Recognition of a DUF1492 domain-containing protein by a helical minibinder

The binder covers a long helical surface on its target, a DUF1492 domain-containing protein. A strip rich in isoleucine and leucine leads through a middle region, where nonpolar side chains lie among amides and charged groups, to a patch of tyrosines.

Target sequence: MKTAKEYLSQLYRLDNLINIKQLELESLKSISTSISVNSDSERVQTSVKQDKIGEIIAKIIDLNNEINNDIDTLVDSKKEIMNLIDKVSCDDLRYILYLRYFHFKTWEKIAVDMNYSYQWVHKLHSRALMEVDKLLNS

The starting binder has 81 residues and two helices: KKKKKKKKKKKEMRKAFLEEMMSDFIRRRKKGLQIILDILKDLLKQLPGDKDSKLYKIIKSLAKEIEEAFEERMEERAKRL

Here is the predicted structure of the unmutated complex.
Amino acid sequence: MKTAKEYLSQLYRLDNLINIKQLELESLKSISTSISVNSDSERVQTSVKQDKIGEIIAKIIDLNNEINNDIDTLVDSKKEIMNLIDKVSCDDLRYILYLRYFHFKTWEKIAVDMNYSYQWVHKLHSRALMEVDKLLNS
Amino acid sequence: KKKKKKKKKKKEMRKAFLEEMMSDFIRRRKKGLQIILDILKDLLKQLPGDKDSKLYKIIKSLAKEIEEAFEERMEERAKRL
Repeated sequence: MKTAKEYLSQLYRLDNLINIKQLELESLKSISTSISVNSDSERVQTSVKQDKIGEIIAKIIDLNNEINNDIDTLVDSKKEIMNLIDKVSCDDLRYILYLRYFHFKTWEKIAVDMNYSYQWVHKLHSRALMEVDKLLNS
Repeated sequence: KKKKKKKKKKKEMRKAFLEEMMSDFIRRRKKGLQIILDILKDLLKQLPGDKDSKLYKIIKSLAKEIEEAFEERMEERAKRL
């Protein structure tokens, strides 16, 4: 059984996963550029170069599919969570949930953005989590 | 208790976050697409350069397929909005 906080935190995990996989794509870009830069000095072995190119192509196909699937999942999960947040009773509670779980802001930043004390923000967050818990268990 | 502006948050808040979410979706998919196309372009430069080679044709076909899949996915998502 997942708490409201665990349920809402899935967006952060998916967002990080996508970022990590896009960094992996950037790494492949560096490798492909390195092959290009070194071609004059290492052109002796065409079959080795073709094997490296084949490996990069295979990784691109897999990674592209993974990234696109993860982005689709993130968007679908965000839509589902937005529909849940719509049922939360108060503008301040909804806003805290968006700032924390969609935009990943620190509590200090949220307090500044909302012009509330740190303590008040945490109180509102607790209330928001209680409402989300009720909605998840209904 | 006291607020600077906008004492009440309306359904405008949800609309703004939905619009931002869809903008982010497009941006992230375009970023991935561009990185991949850049990689494929660099790989094509590595081929000692026969446009008739099997590997050259595979890379060109893959680039075309990835672009077409991107456009199809964007159209599908637009319809489901």

All structures and outcomes here come from computation, and none has been confirmed by experiment. Each variant carries mutations in the binder and is compared with the reference, the best design up to that point.

1. Introduced into this binder, leucine in place of Lys1 and methionine in place of Arg29 are predicted to be neutral for binding. Position 1 has no stable contact either way. On the first helix, Met29 still lies against target Asn68 and Ile71 but gives up arginine's hydrogen bonds to Asn68 and salt bridge to Asp72, suggesting that these polar links are dispensable. The starting design remains the reference.

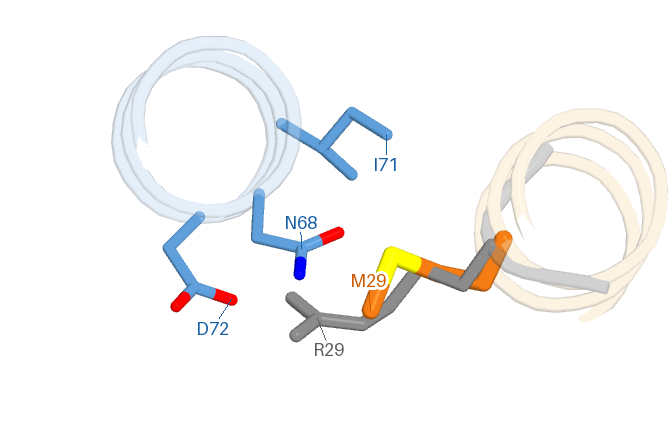
Methionine (orange) in place of Arg29 (gray), beside target Asn68, Ile71 and Asp72 (blue). The close-ups each come from a single predicted structure, whose polar contacts are dashed; a bond that most other predictions lack is treated as absent in the text.

2. With asparagine in place of Leu43 and phenylalanine in place of Leu55, predicted affinity falls. Leu43, on the first helix, rests against target Ser32, Ile53 and Ile56; asparagine hydrogen bonds to Ser32 and Ser36 but leaves Ile56. On the second helix, Phe55 keeps leucine's target partners, Gln50 and Ile53. Poorer nonpolar coverage is a plausible cause, although the mutations are not separated. Neither is kept.

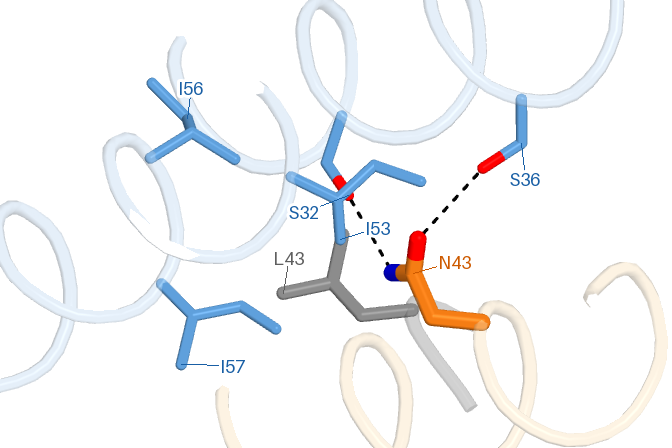
Asparagine in place of Leu43, with target Ser32, Ser36, Ile53 and Ile56.

3. Once methionine stands in place of Lys9 and aspartate in place of Glu20, binding is expected to stay level with the reference. Position 9 only grazes target Asp91 in either form. The shorter Asp20 loses glutamate's hydrogen bond to target His103, which therefore seems to contribute little. The reference stands.

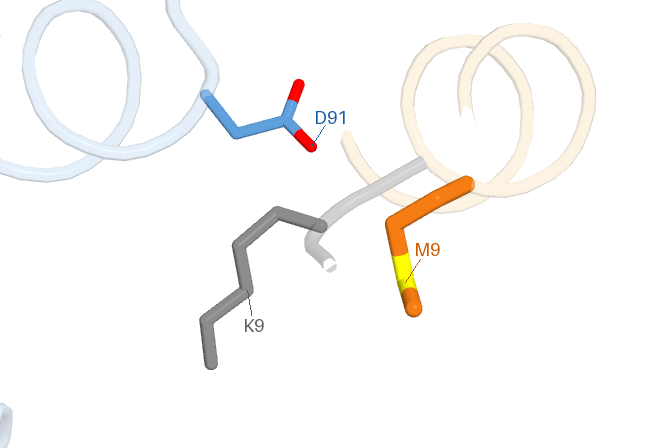
Methionine in place of Lys9 near target Asp91, with the old binder overlaid on the new pose.

4. As for arginine in place of Lys2 and tyrosine in place of Met13, modelled binding is unaffected. Position 2 forms no lasting contact. Met13, early in the first helix, touches target Arg94, Tyr95 and Tyr98, whereas tyrosine retains only Tyr98. Partial coverage of this aromatic patch appears sufficient. Neither mutation is carried forward.

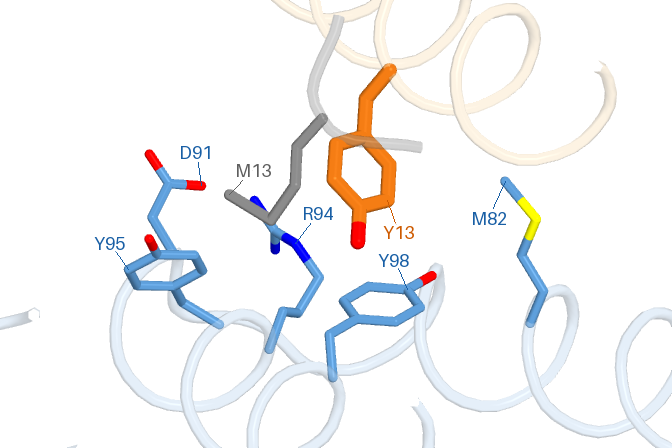
Tyrosine in place of Met13, with target Arg94, Tyr95 and Tyr98.

5. Methionine in place of Lys1 and tyrosine in place of Lys3 are predicted to leave the binder as potent at binding as the reference. Neither lysine engages the target steadily, nor does Met1. Tyr3 gains a hydrogen bond to target Asp92 and leans on target Tyr95, but contacts so near a chain end may be too mobile to matter. The reference is unchanged.

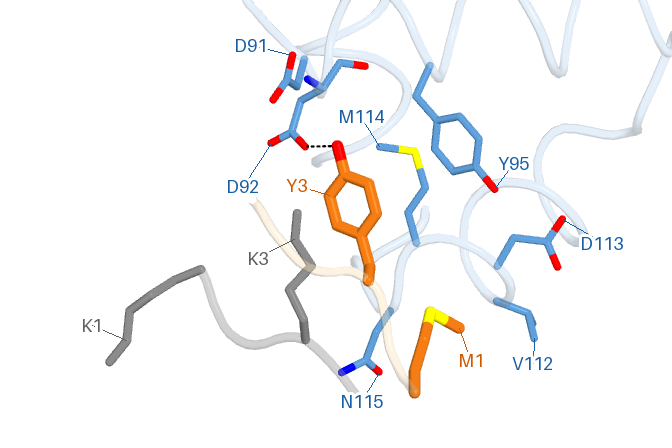
Tyrosine in place of Lys3 and methionine in place of Lys1, with target Asp92 and Tyr95 and the old binder overlaid on the new pose.

6. Introduced together, lysine in place of Gly32 and phenylalanine in place of Leu43 are a predicted improvement for binding. Glycine, lacking a side chain, scarcely reaches target Gln22 and Leu25. Lysine lies along target Leu25, Asn64 and Ile67 and hydrogen bonds to Asn64 and Asn68, so its hydrocarbon stem and polar tip seem to suit a vacant site of mixed character. Phe43 keeps leucine's contacts and adds target Ile57. This variant becomes the reference.

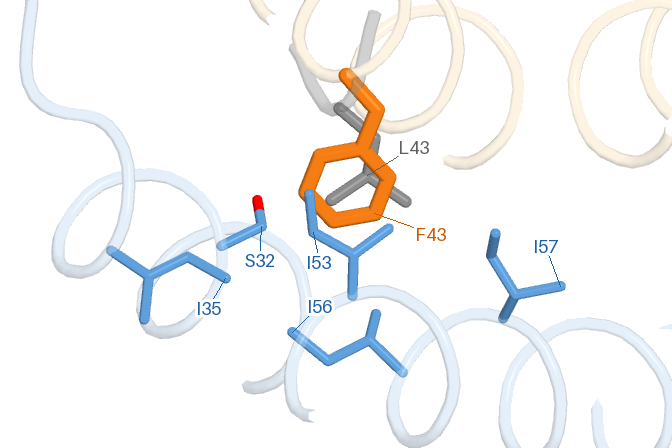
Phenylalanine in place of Leu43, with target Ser32, Ile53, Ile56 and Ile57.

7. With isoleucine in place of Lys31 and valine in place of Ile59, computed affinity stays where it was. Ile31 loses lysine's salt bridge to target Glu26 and most of its contact with target Gln22, suggesting that neither is essential. On the second helix, the smaller Val59 still meets target Ile57, preserving a nonpolar pairing. Neither mutation is retained.

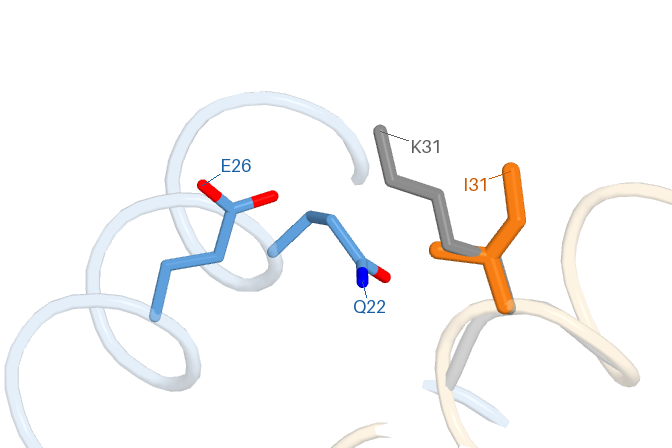
Isoleucine in place of Lys31, with target Gln22 and Glu26.

8. Once valine stands in place of Met13 and tryptophan in place of Arg28, binding is expected to decrease relative to the reference. Val13 loses methionine's hold on target Arg94, Tyr95 and Tyr98. Trp28 trades a salt bridge to target Asp15 and a hydrogen bond to Asn19 for packing against the target's Asp15, Ile71 and Leu74, while keeping Ile18. Either the uncovered tyrosine patch or the bulky, rigid indole could be responsible. The variant is set aside.

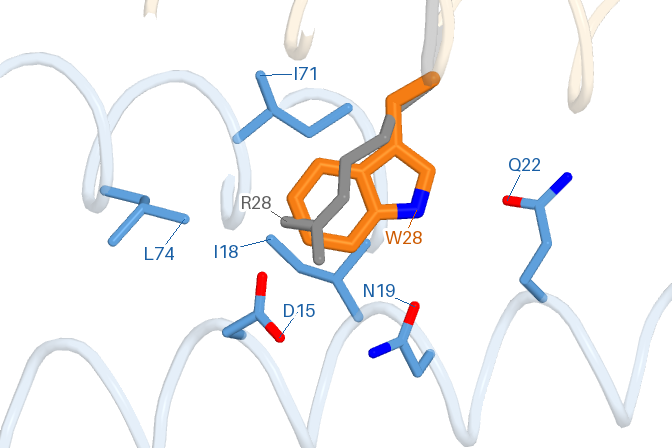
Tryptophan in place of Arg28, with target Asp15, Ile18, Ile71 and Leu74.

9. As for phenylalanine in place of the binder's Ile35 and leucine in place of Phe43, predicted binding is unaffected. Phe35 touches the same target residues as isoleucine: Leu25, Glu26 and Lys29. Leu43 keeps target Ile53 and Ile56 but loses Ser32 and Ile57. Tolerance of this reversal hints that Lys32 supplies much of the gain in variant 6, unless Phe35 compensates here. The reference keeps Ile35 and Phe43.

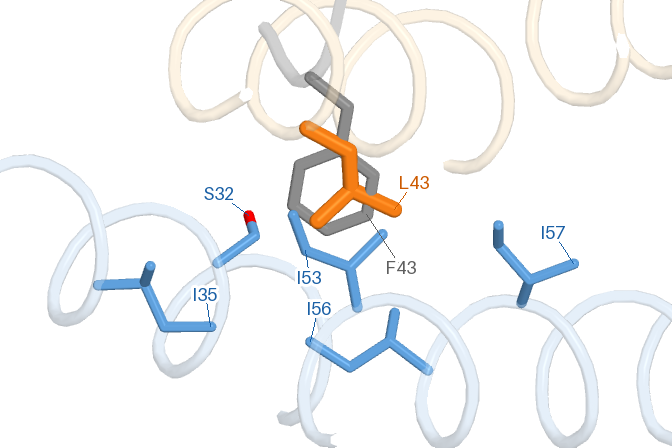
Leucine in place of Phe43, with target Ser32, Ile53, Ile56 and Ile57.

10. Glutamate in place of Met13 and lysine in place of Leu40 are predicted to render the binder far less potent at binding than the reference. Glu13 forms a salt bridge with target Arg94 but abandons Tyr95 and Tyr98. Leu40 brushes target Ile57 and Ile60, while lysine finds no stable partner. Both mutations put charge near nonpolar surface, where shedding water is costly, which may explain the large loss. Both are dropped.

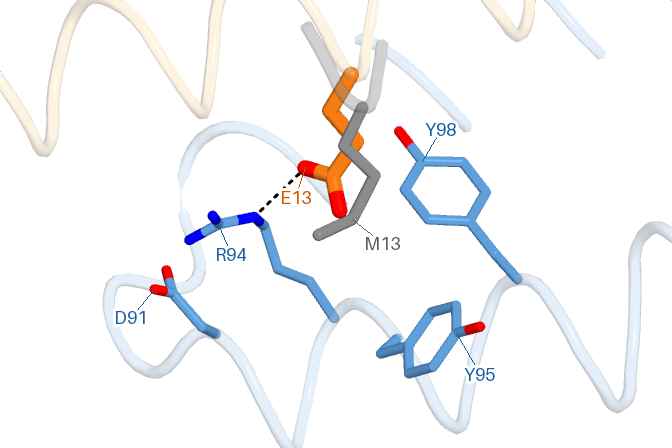
Glutamate in place of Met13, with target Asp91, Arg94, Tyr95 and Tyr98.

11. Introduced into the first helix, tyrosine in place of Leu18 and leucine in place of Asp38 are a neutral change for modelled binding. Tyr18 keeps target Met82 and adds Lys79. Leu38 touches target Lys29, where aspartate forms a salt bridge. Both sites appear permissive, though opposing effects could cancel. The reference stands.

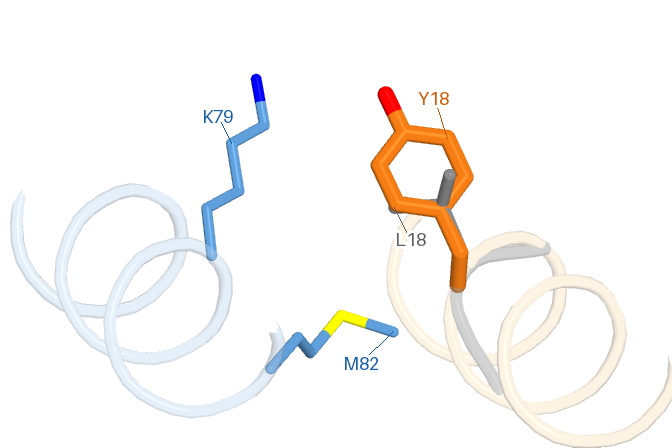
Tyrosine in place of Leu18, with target Lys79 and Met82.

12. With methionine in place of Arg28 and glutamine in place of Arg29, predicted affinity rises. Met28 gives up the polar links to target Asp15 and Asn19, settles among target Ile18, Ile71 and Leu74, and hydrogen bonds through its backbone to target Gln22. Tryptophan reaches the same cluster in variant 8, but flexible methionine may fit more easily. Gln29 keeps arginine's hydrogen bond to target Asn68 and contact with Ile71, without the Asp72 salt bridge. Nearby, binder Asp24 gains a salt bridge to target Lys78. The credit belongs to the pair, and this variant becomes the reference.

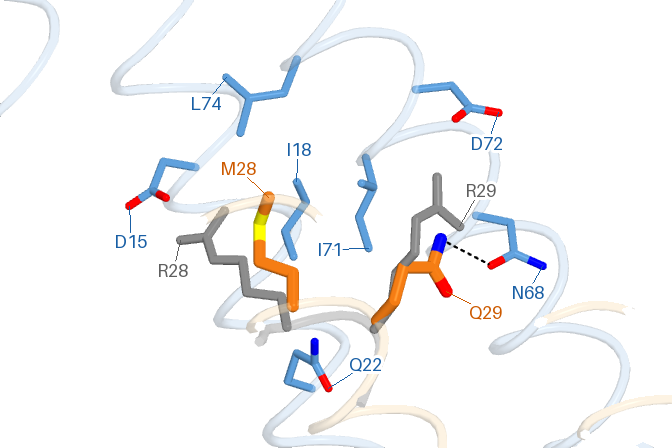
Methionine in place of Arg28 and glutamine in place of Arg29, with target Ile18, Asn68, Ile71 and Leu74.

13. Once alanine stands in place of Met28 and lysine in place of Ile59, binding is expected to decrease sharply. Ala28 keeps the backbone hydrogen bond to target Gln22 but no longer reaches Ile18, Ile71 or Leu74. Lys59 loses target Ile57, and binder Leu55 also parts from target Gln50 and Ile53. Lost nonpolar packing on both binder helices probably accounts for the result. The reference is retained.

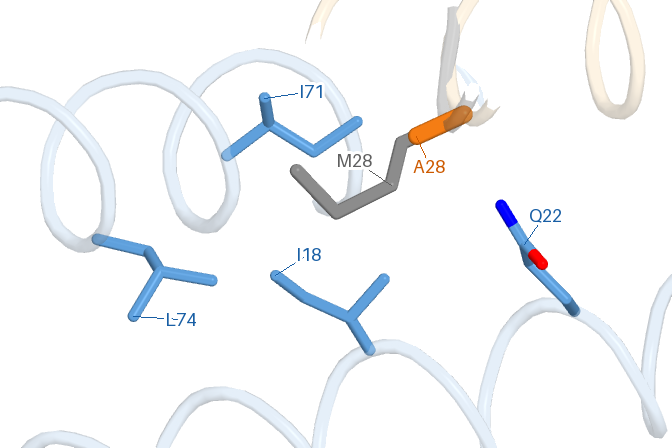
Alanine in place of Met28, with target Ile18, Gln22, Ile71 and Leu74.

14. As for asparagine in place of Asp42 and alanine in place of Gln46, computed binding is unaffected. Asn42 hydrogen bonds to target Ser32 and Thr33, which aspartate only skims. Ala46 exchanges glutamine's contacts with target Ser36 and Lys49 for the target's Ile35. Polar contacts at this end of the first helix seem interchangeable. Neither mutation is kept.

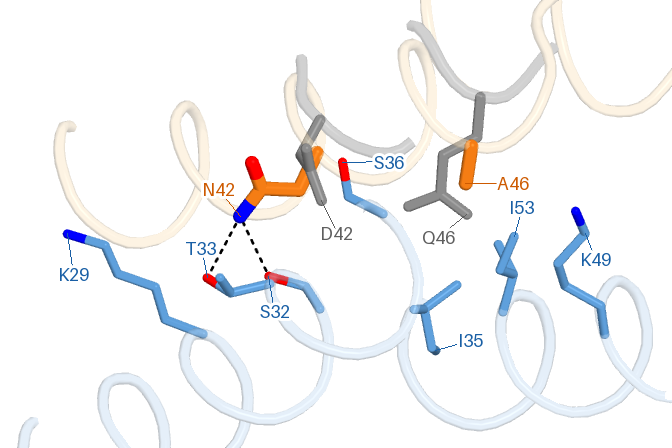
Alanine in place of Gln46 and asparagine in place of Asp42, with target Ser32, Thr33, Ile35, Ser36 and Lys49.

15. Leucine in place of Met21 and asparagine in place of the binder's Ile35 are predicted to leave binding as strong as that of the reference. Leu21 stays against target Lys78 and Lys79 and swaps Met82 for Val75, a conservative exchange. Asn35 keeps target Leu25 but loses Glu26 and Lys29; these charged surroundings may explain why a polar residue is tolerated. The reference is unchanged.

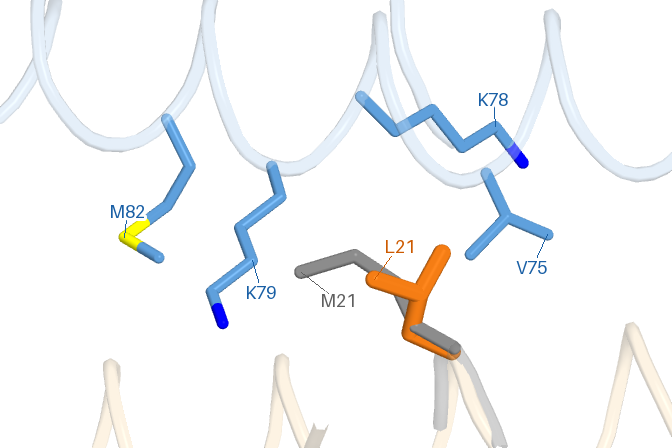
Leucine in place of Met21, with target Val75, Lys78, Lys79 and Met82.

16. Introduced into this binder, alanine in place of Lys10 and asparagine in place of Asp42 are expected to be neutral for binding. Ala10 loses lysine's packing and hydrogen bond with target Asp86, but also removes a positive charge close to target Arg94, so the effects may offset. Asn42, like aspartate, here only grazes target Ser32 and Thr33. Neither is adopted.

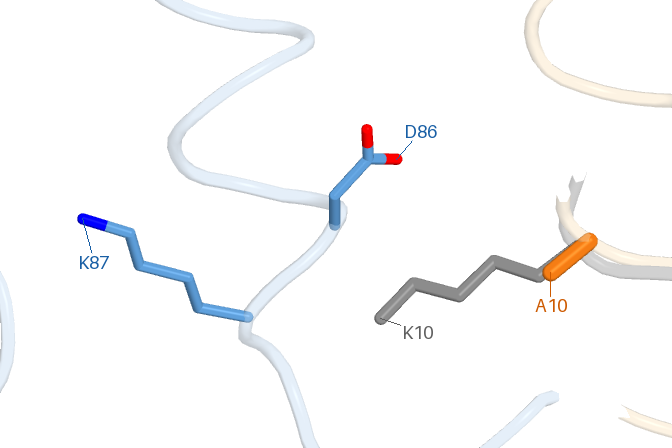
Alanine in place of Lys10, with target Asp86 and Lys87.

The best design overall is variant 12, which differs from the start by Met28, Gln29, Lys32 and Phe43. It is predicted to bind better than the starting design, and its interface is modelled with confidence.

Final sequence: KKKKKKKKKKKEMRKAFLEEMMSDFIRMQKKKLQIILDILKDFLKQLPGDKDSKLYKIIKSLAKEIEEAFEERMEERAKRL

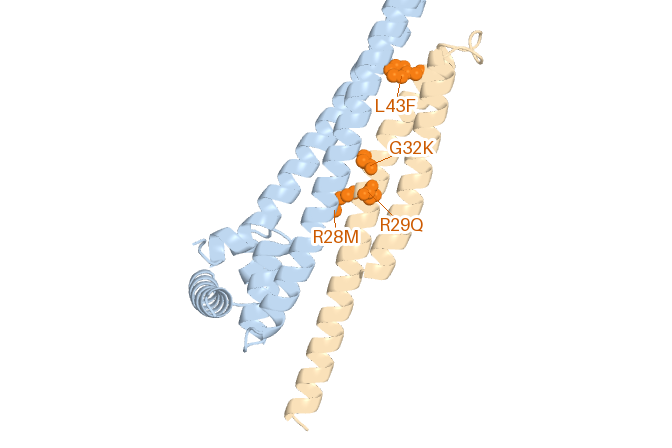
The final complex, with the target pale blue, the binder pale orange and the side chains that differ from the start as orange spheres.

The predictions favor a binder that fills the middle of this surface: a flexible nonpolar side chain at position 28 against target Ile18, Ile71 and Leu74, and a long one with a hydrogen-bonding tip at position 32, reaching target Asn64 and Asn68. Binder position 29 needs no charge. Along the target's isoleucine strip, they favor phenylalanine or leucine at binder position 43, isoleucine or valine at 59, and retention of Leu40. At position 13, methionine or tyrosine maintains contact with the target's tyrosine patch.

The changes to avoid, each inferred from paired mutations, are charge at binder positions 13, 40 and 59, valine at 13, asparagine at 43, and very small or very bulky residues at 28. Hydrogen bonds and salt bridges at the margins come and go with little predicted effect, and appear to be a poor exchange for well-fitted nonpolar contact.